Researcher: This site on retinoid-binding protein 7 mixes hydrophobic side chains with lysines along a helix and its adjoining loops. A binder has to cover the greasy surface while leaving the charges with water or polar partners.

The target sequence is MPADLSGTWNLLSSDNFEGYMLALGIDFATRKIAKLLKPQKVIEQNGDSFTIQTCSSLRNYLVKFKVGEEFEEDNKGLDNRKCTSLVTWENDKLTCVQRGEKKNRGWSHWIEGDQLHLEMFCEGQVCKQTFQRA

The starting minibinder, 88 residues long, is SEREEAIEVLEEVENNPEISARKLYTALVFLVEELARQGLISEDERDRFMREANEIARNAGNYSSDELRRLLKRIIRRLIELLRRSLQ

Modelled complex:
């Protein structure tokens, strides 16, 4: 039975977000602003269908997908790249591969205890974040 | 601490010799607003820093790009000093 990631989640910790942003080619000023942000993540999960929103004072980002079905992802507002993305369950981790210009790009979300964990990866950089329920 | 993280970010922005005046102003305005939203500076402090930044921007035609960067970095230095006093 897959994990239920639904909820409203507040950022608790972030590691190497700058390295991840550098790999994506995010400019200096945006990276420094982004390091201080405390985004809220809202996950709506209904069966295999997900809506994940990441909300901050700088930008709101939303992605919708169904597990197992490729979708076109527009990263407008982040690095502005388009990806052909696929989300699958890998054990208890919801894992996305984002195919496009950047290699080894993707993420994983999972629950451990009371916390939501996120790893984001791009070209050898890994950012790890933790969230607590709002 | 959140204040220490903010100081580190502000120092990195202040010490970047390549940042344009326009990007520096935009970053400063966002950082002042975000620090206030997080409660790291008061609303009165936010208003003061915003007034200073906006006065420089309103008079931008009176300055070279280098002068604009120096004036905006002076505001950043004062913001850093404010945050450091709060740690004591």
């Amino acid at each position: 039975m897959p994990a239920d990631l639904s909820g409203t989640w507040n950022l608790l910790s972030s590691d190497n977000f700058e390295g991840y942003m550098l790999a994506l080619g995010i400019d200096f000023a945006t990276r420094k602003i982004a390091k201080l942000l405390k985004p809220q993540k809202v996950i709506e999960q209904n069966g295999d269908s997900f809506t994940i929103q990441t909300c901050s004072s700088l930008r709101n980002y939303l992605v919708k997908f169904k597990v197992g079905e490729e979708f076109e992802e527009d990263n407008k507002g982040l690095d502005n790249r388009k990806c052909t993305s696929l989300v699958t369950w890998e054990n208890d981790k919801l894992t996305c591969v984002q195919r496009g210009e950047k290699k080894n790009r993707g993420w994983s979300h999972w629950i451990e205890g009371d916390q939501l964990h996120l790893e984001m990866f791009c070209e050898g950089q890994v950012c790890k974040q933790t969230f607590q329920r709002a | 601490s959140e204040r220490e993280e903010a100081i580190e970010v502000l120092e990195e922005v202040e010490n970047n010799p390549e940042i344009s005046a326009r990007k520096l102003y935009t970053a400063l305005v966002f950082l002042v607003e975000e620090l206030a939203r997080q409660g790291l500076i008061s609303e009165d402090e936010r208003d003061r820093f915003m007034r200073e930044a906006n006065e420089i921007a309103r008079n931008a035609g009176n300055y070279s790009s280098d002068e604009l960067r120096r004036l905006l970095k002076r505001i950043i230095r004062r913001l850093i000093e404010l945050l450091r006093r709060s740690l004591q």

How do they meet?

Modeller: Every structure and binding effect here is inferred by computation, not measured. In the binder's first helix, V9 lies against target K32, K35 and L36, and E12 forms salt bridges with both lysines. Its loop residues N16 and I19 cover target F28. Its second helix meets target I33 and L36, with E34 hydrogen-bonding to target S57.

Researcher: What does I19V/R37E do?

Modeller: It is predicted to bind far worse. The shorter loop valine still meets target F28, while position 37 in helix 2 stops grazing target K38. Reversing that charge beside the binder's acidic E34 may be unfavorable, though neither substitution is isolated.

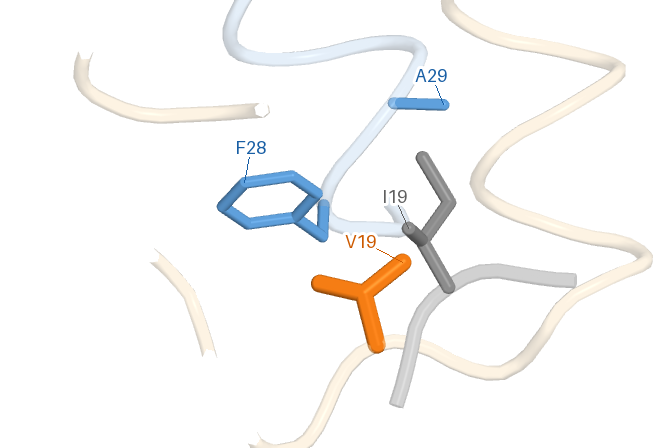
I19V near target F28 and A29, with the old side chain gray, the new one orange and target residues blue. Dashes in these pictures mark polar contacts in a single prediction; the text goes by what most predictions agree on, which may be fewer bonds.

Researcher: And E5S/I19L/R37Q?

Modeller: This design is expected to be a weaker binder than the start. Leucine keeps the contact with target F28. Binder positions 5 and 37 lose their marginal contacts with target K38, which pairs with binder E2 instead. These shifts offer no clear cause.

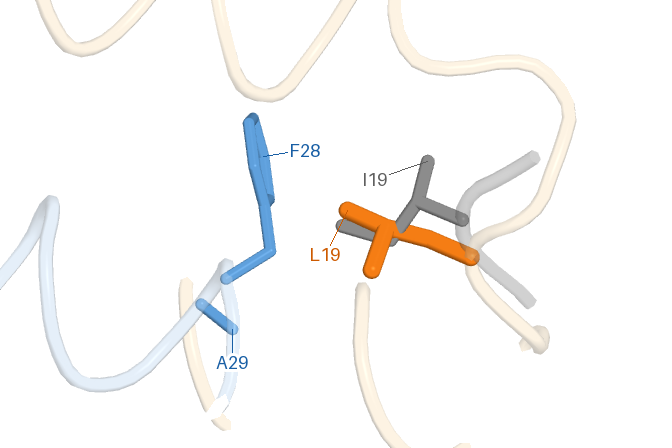
I19L beside target F28 and A29.

Researcher: What about E5D/A6V/I19L?

Modeller: It too is predicted to bind worse. In helix 1, V6 rests on target L36 as alanine did, and D5 only skims it. Binder E2 gains a salt bridge to target K38, but binder E12 loses its bridge to target K35. I19L recurs, though never alone, so its role is uncertain.

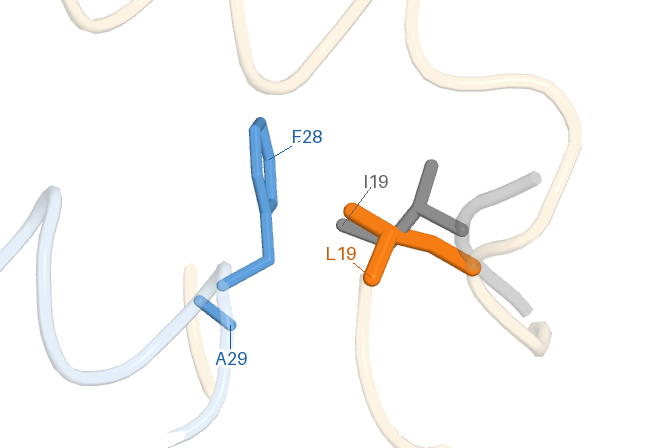
I19L with target F28 and A29.

Researcher: How does E5I/K23V/Q38F fare?

Modeller: A much weaker binder is expected, with no reliable bound arrangement. Binder E5 and K23 were peripheral, whereas Q38 in helix 2 hydrogen-bonded to the backbone of target L36. Phenylalanine cannot supply that bond, which may contribute.

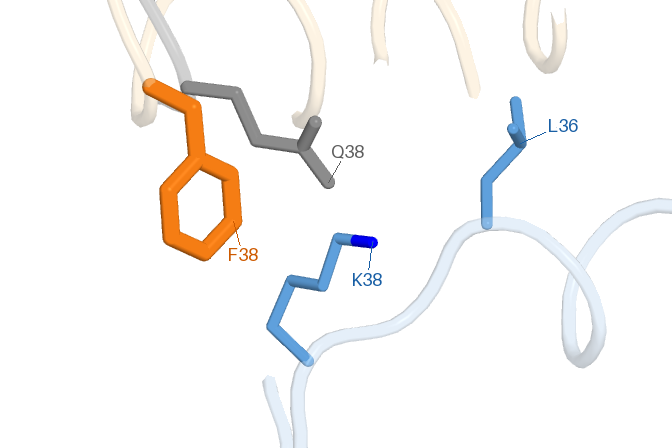
Q38F laid onto the earlier design's pose, with target L36 and K38.

Researcher: What happens with N16L alone?

Modeller: The design is predicted to bind far worse. The loop leucine reaches target A29 as well as F28, but binder I19 loses target F28, and binder V9 and V13 come off target K32. The greasier side chain seems to disturb the neighboring fit, outweighing a new hydrogen bond from binder R37 to target S57.

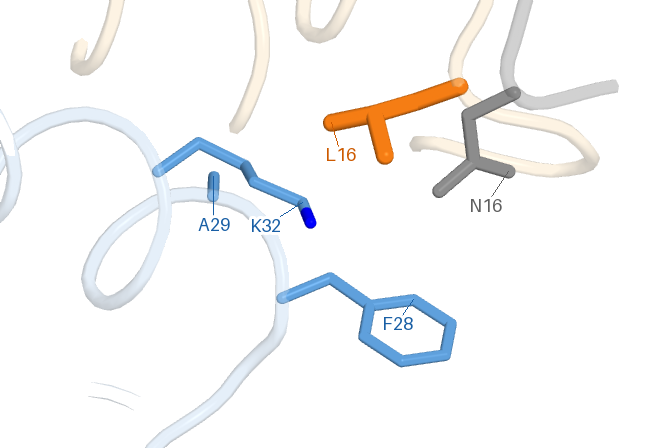
N16L among target F28, A29 and K32.

Researcher: And A57G?

Modeller: Predicted binding is about the same, so the start remains the running best. This position in binder helix 3 makes no lasting target contact with either residue.

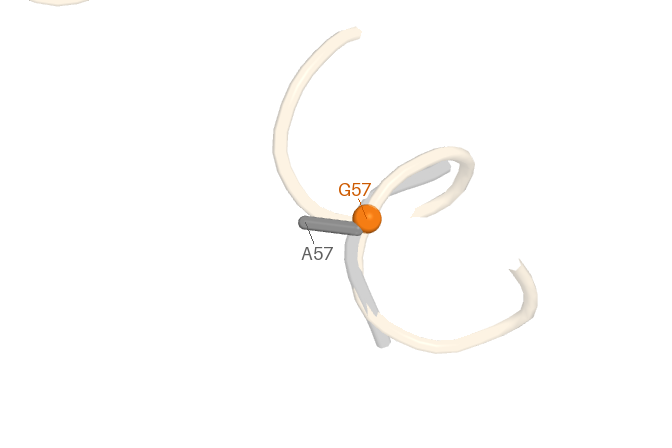
A57G, with no target residue close enough to draw.

Researcher: What comes of E12M/V13A/A27T?

Modeller: It is expected to be a far weaker binder, and its placement is uncertain. Methionine cannot form the salt bridges to target K32 and K35, alanine offers target K32 less surface, and threonine adds a polar branch beside target I33. Any of these could matter.

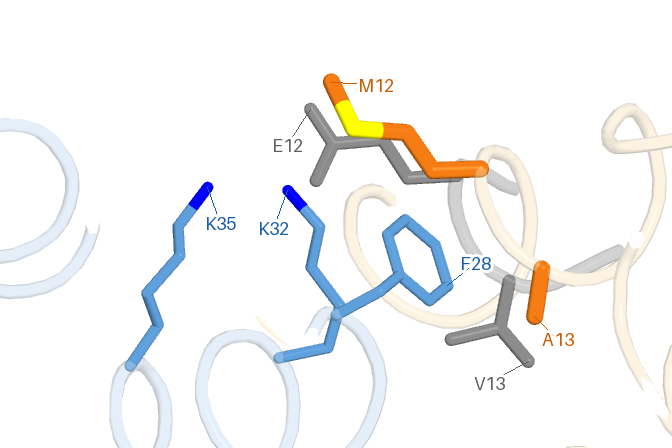
E12M/V13A laid onto the earlier design's pose, with target F28, K32 and K35.

Researcher: What about V9I?

Modeller: It is predicted to bind better and becomes the running best. Isoleucine keeps valine's contacts with target K32, K35 and L36, while binder E34 and L35 now also settle against target L36. The extra carbon plausibly fills space between that leucine and the lysines' hydrocarbon stems.

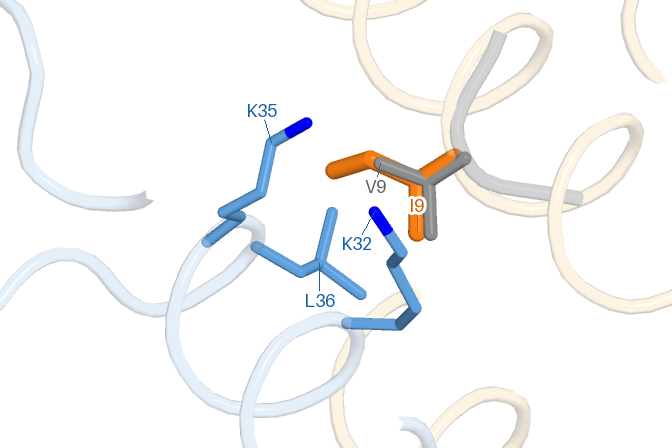
V9I among target K32, K35 and L36.

Researcher: With I9 in place, what does A27V/L35F do?

Modeller: That design is predicted to bind worse. In helix 2, position 27 moves from target I33 to A29, and F35 stays on target L36. Binder L31 loses target I33 and L36, and binder E34 loses target L37. The added bulk may prop the helix away.

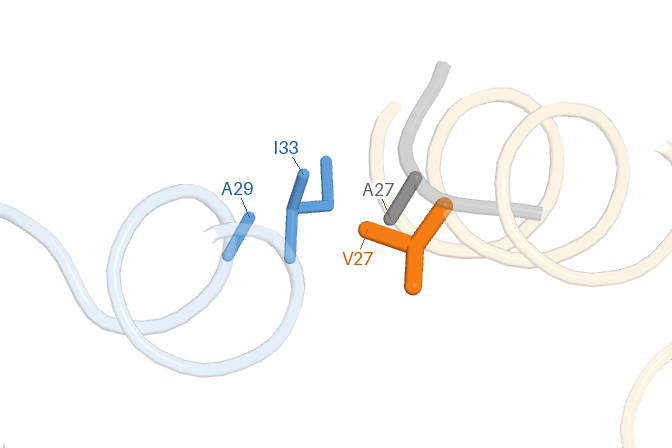
A27V beside target A29 and I33.

Researcher: And A6Q/V13D?

Modeller: A far weaker binder is expected, and no dependable complex emerges. Binder V13 lay against target K32, so aspartate might seem complementary, but it removes nonpolar surface and is costly to bury. Glutamine may also crowd target L36, which alanine only brushed.

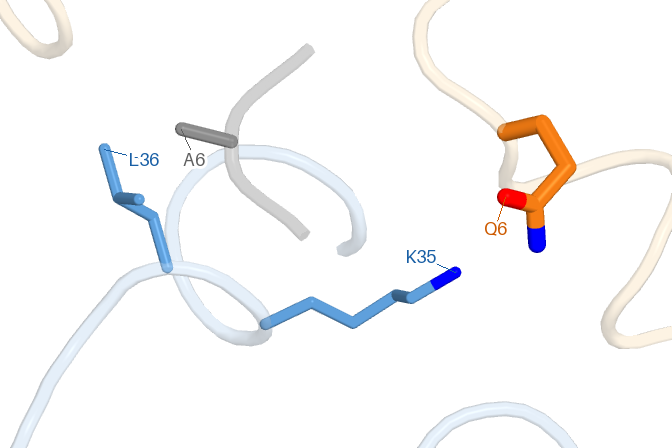
A6Q laid onto the earlier design's pose, with target K35 and L36.

Researcher: How about E45D?

Modeller: Predicted binding is essentially unchanged, and the substitution is not kept. It preserves the charge at a helix 3 position that has no persistent target contact.

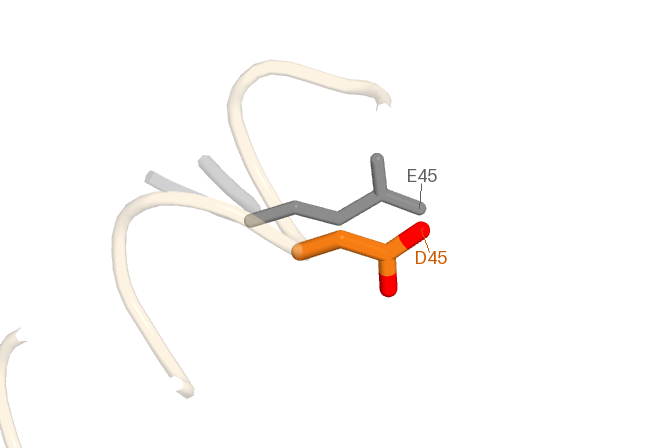
E45D, with no target residue near enough to show.

Researcher: What does I9A/E34D/L35V give?

Modeller: It is predicted to bind much worse, with no trustworthy placement. All three original side chains touched target L36, and all become shorter. That probably uncovers the leucine and may break binder position 34's hydrogen bond to target S57.

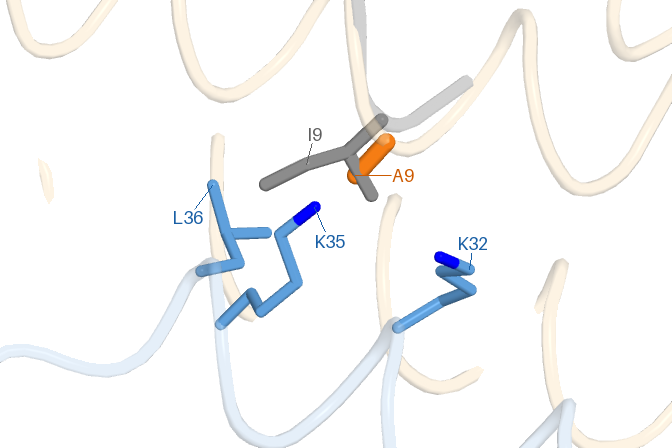
I9A laid onto the earlier design's pose, with target K32, K35 and L36.

Researcher: And E5H/E8S/K23Q?

Modeller: This is expected to be a stronger binder, and all three substitutions join the running best. Binder E5 had paired with target K38 in the V9I design. Histidine instead hydrogen-bonds to the backbone of target K35, while binder E2 takes over the salt bridge. Binder position 8 still lacks steady contact, and 23 still skims target D27 and A29. The added backbone bond is a plausible reason, but the credit cannot be divided.

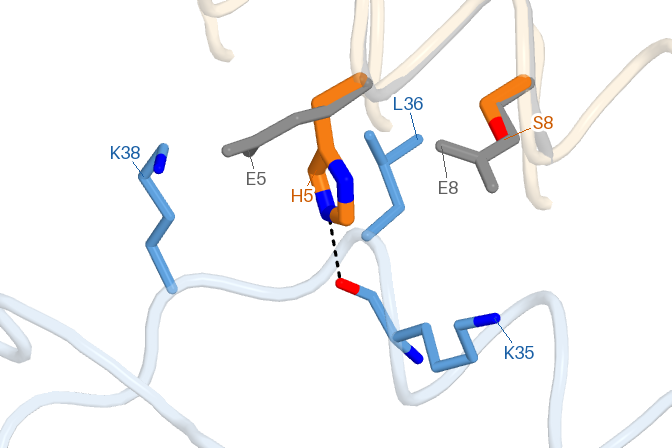
E5H/E8S near target K35, L36 and K38.

Researcher: What does E34D do by itself?

Modeller: The design is predicted to bind far worse and cannot be placed with confidence. Glutamate lay along target L36 and L37 and hydrogen-bonded to target S57. Aspartate has the same charge but one carbon less, which suggests that reach matters here.

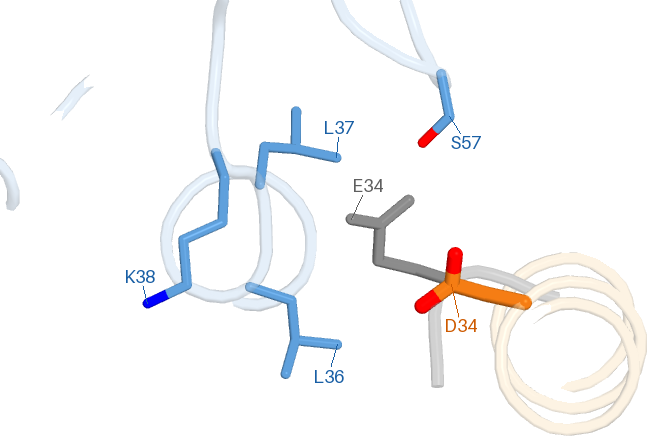
E34D laid onto the earlier design's pose, with target L36, L37, K38 and S57.

Researcher: What about I19V/F30G?

Modeller: It is predicted to bind better, and both substitutions carry forward. Glycine gives up the ring's packing against target I33 and L58, while valine stays on target F28. Binder V13 now reaches that phenylalanine too, and binder Q23 bonds to its backbone and leans on target D27, though binder E12 loses packing against target K32. Removing the ring may let helix 2 settle differently. I19V also appeared with R37E, with the opposite outcome, so its own effect is unresolved.

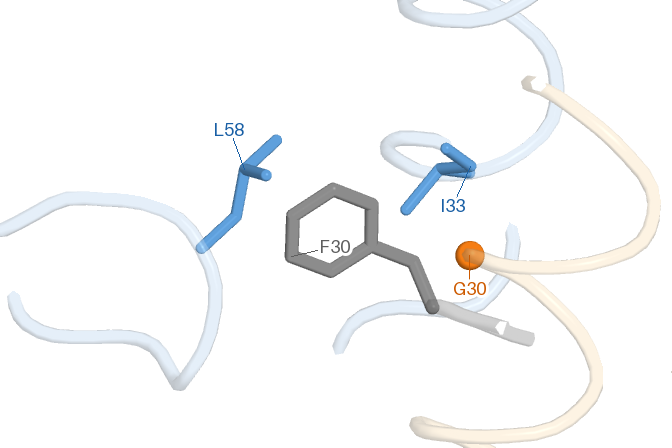
F30G beside target I33 and L58.

Researcher: How does I9L/V13W/Q23M fare?

Modeller: It is expected to be a much weaker binder, without a well-defined pose. Methionine cannot make glutamine's hydrogen bonds to the backbone of target F28 and A29. Tryptophan may crowd target F28 and K32, and leucine changes the branching at binder position 9. Their separate effects are unknown.

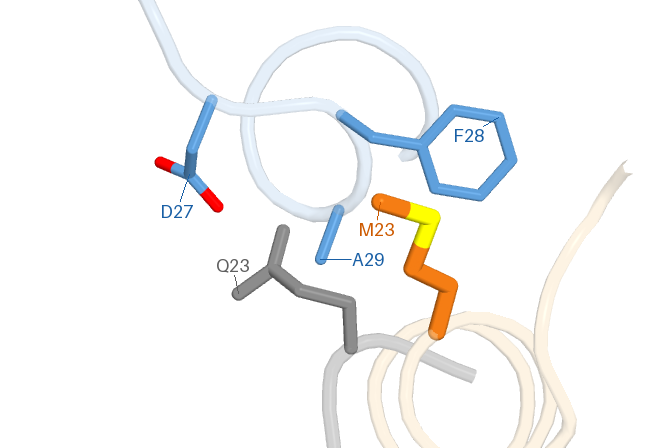
Q23M laid onto the earlier design's pose, with target D27, F28 and A29.

Researcher: And E12S/V13L?

Modeller: It is predicted to bind about as well, so the running best stands. Serine trades the salt bridges to target K32 and K35 for a hydrogen bond to the former, but also removes a negative charge near target E18, which may compensate. Leucine keeps valine's contacts with target F28 and K32, while binder Q23 slips off target D27.

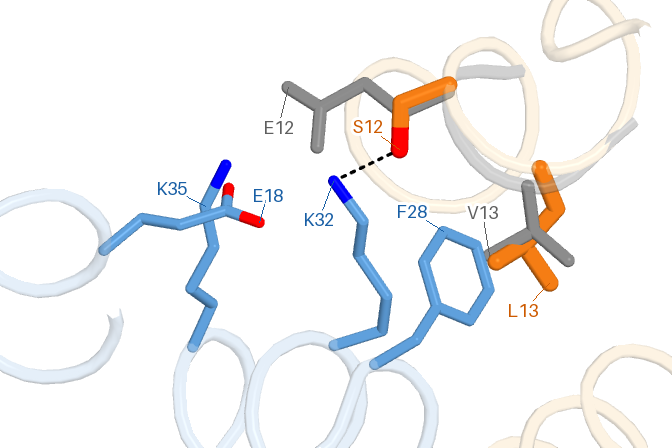
E12S/V13L with target E18, F28, K32 and K35.

Researcher: Which design is best overall?

Modeller: The one carrying E5H/E8S/V9I/I19V/K23Q/F30G, which is predicted to bind far better than the start and has a confidently modelled interface.

Its sequence is SEREHAISILEEVENNPEVSARQLYTALVGLVEELARQGLISEDERDRFMREANEIARNAGNYSSDELRRLLKRIIRRLIELLRRSLQ

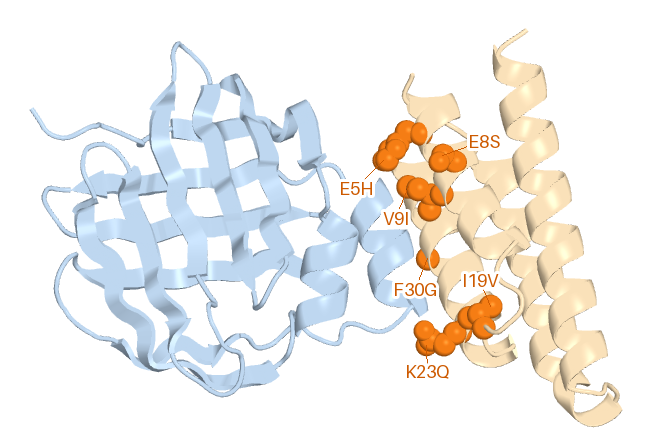
The whole final complex, with the target pale blue, the binder pale orange and side chains that differ from the start as orange spheres.

Researcher: What does this target want from a binder?

Modeller: The predictions favor closely fitted aliphatic side chains: binder I9, L31 and L35 around target L36, and binder V13 and V19 on target F28, alongside binder N16. Around these they favor polar groups with the reach to hydrogen-bond, most clearly binder E34 to target S57, with binder H5, Q23 and Q38 meeting the target backbone. Binder E2 and E12 pair with the target's lysines, although serine at 12 is tolerated together with leucine at 13.

They disfavor shortening binder E34 or putting leucine at 16. Less certainly, since those substitutions came in groups, they favor glycine at 30 and disfavor extra bulk at 27 and 35, an acid at 13 or 37, and nonpolar replacements for the glutamines that bond to the target backbone.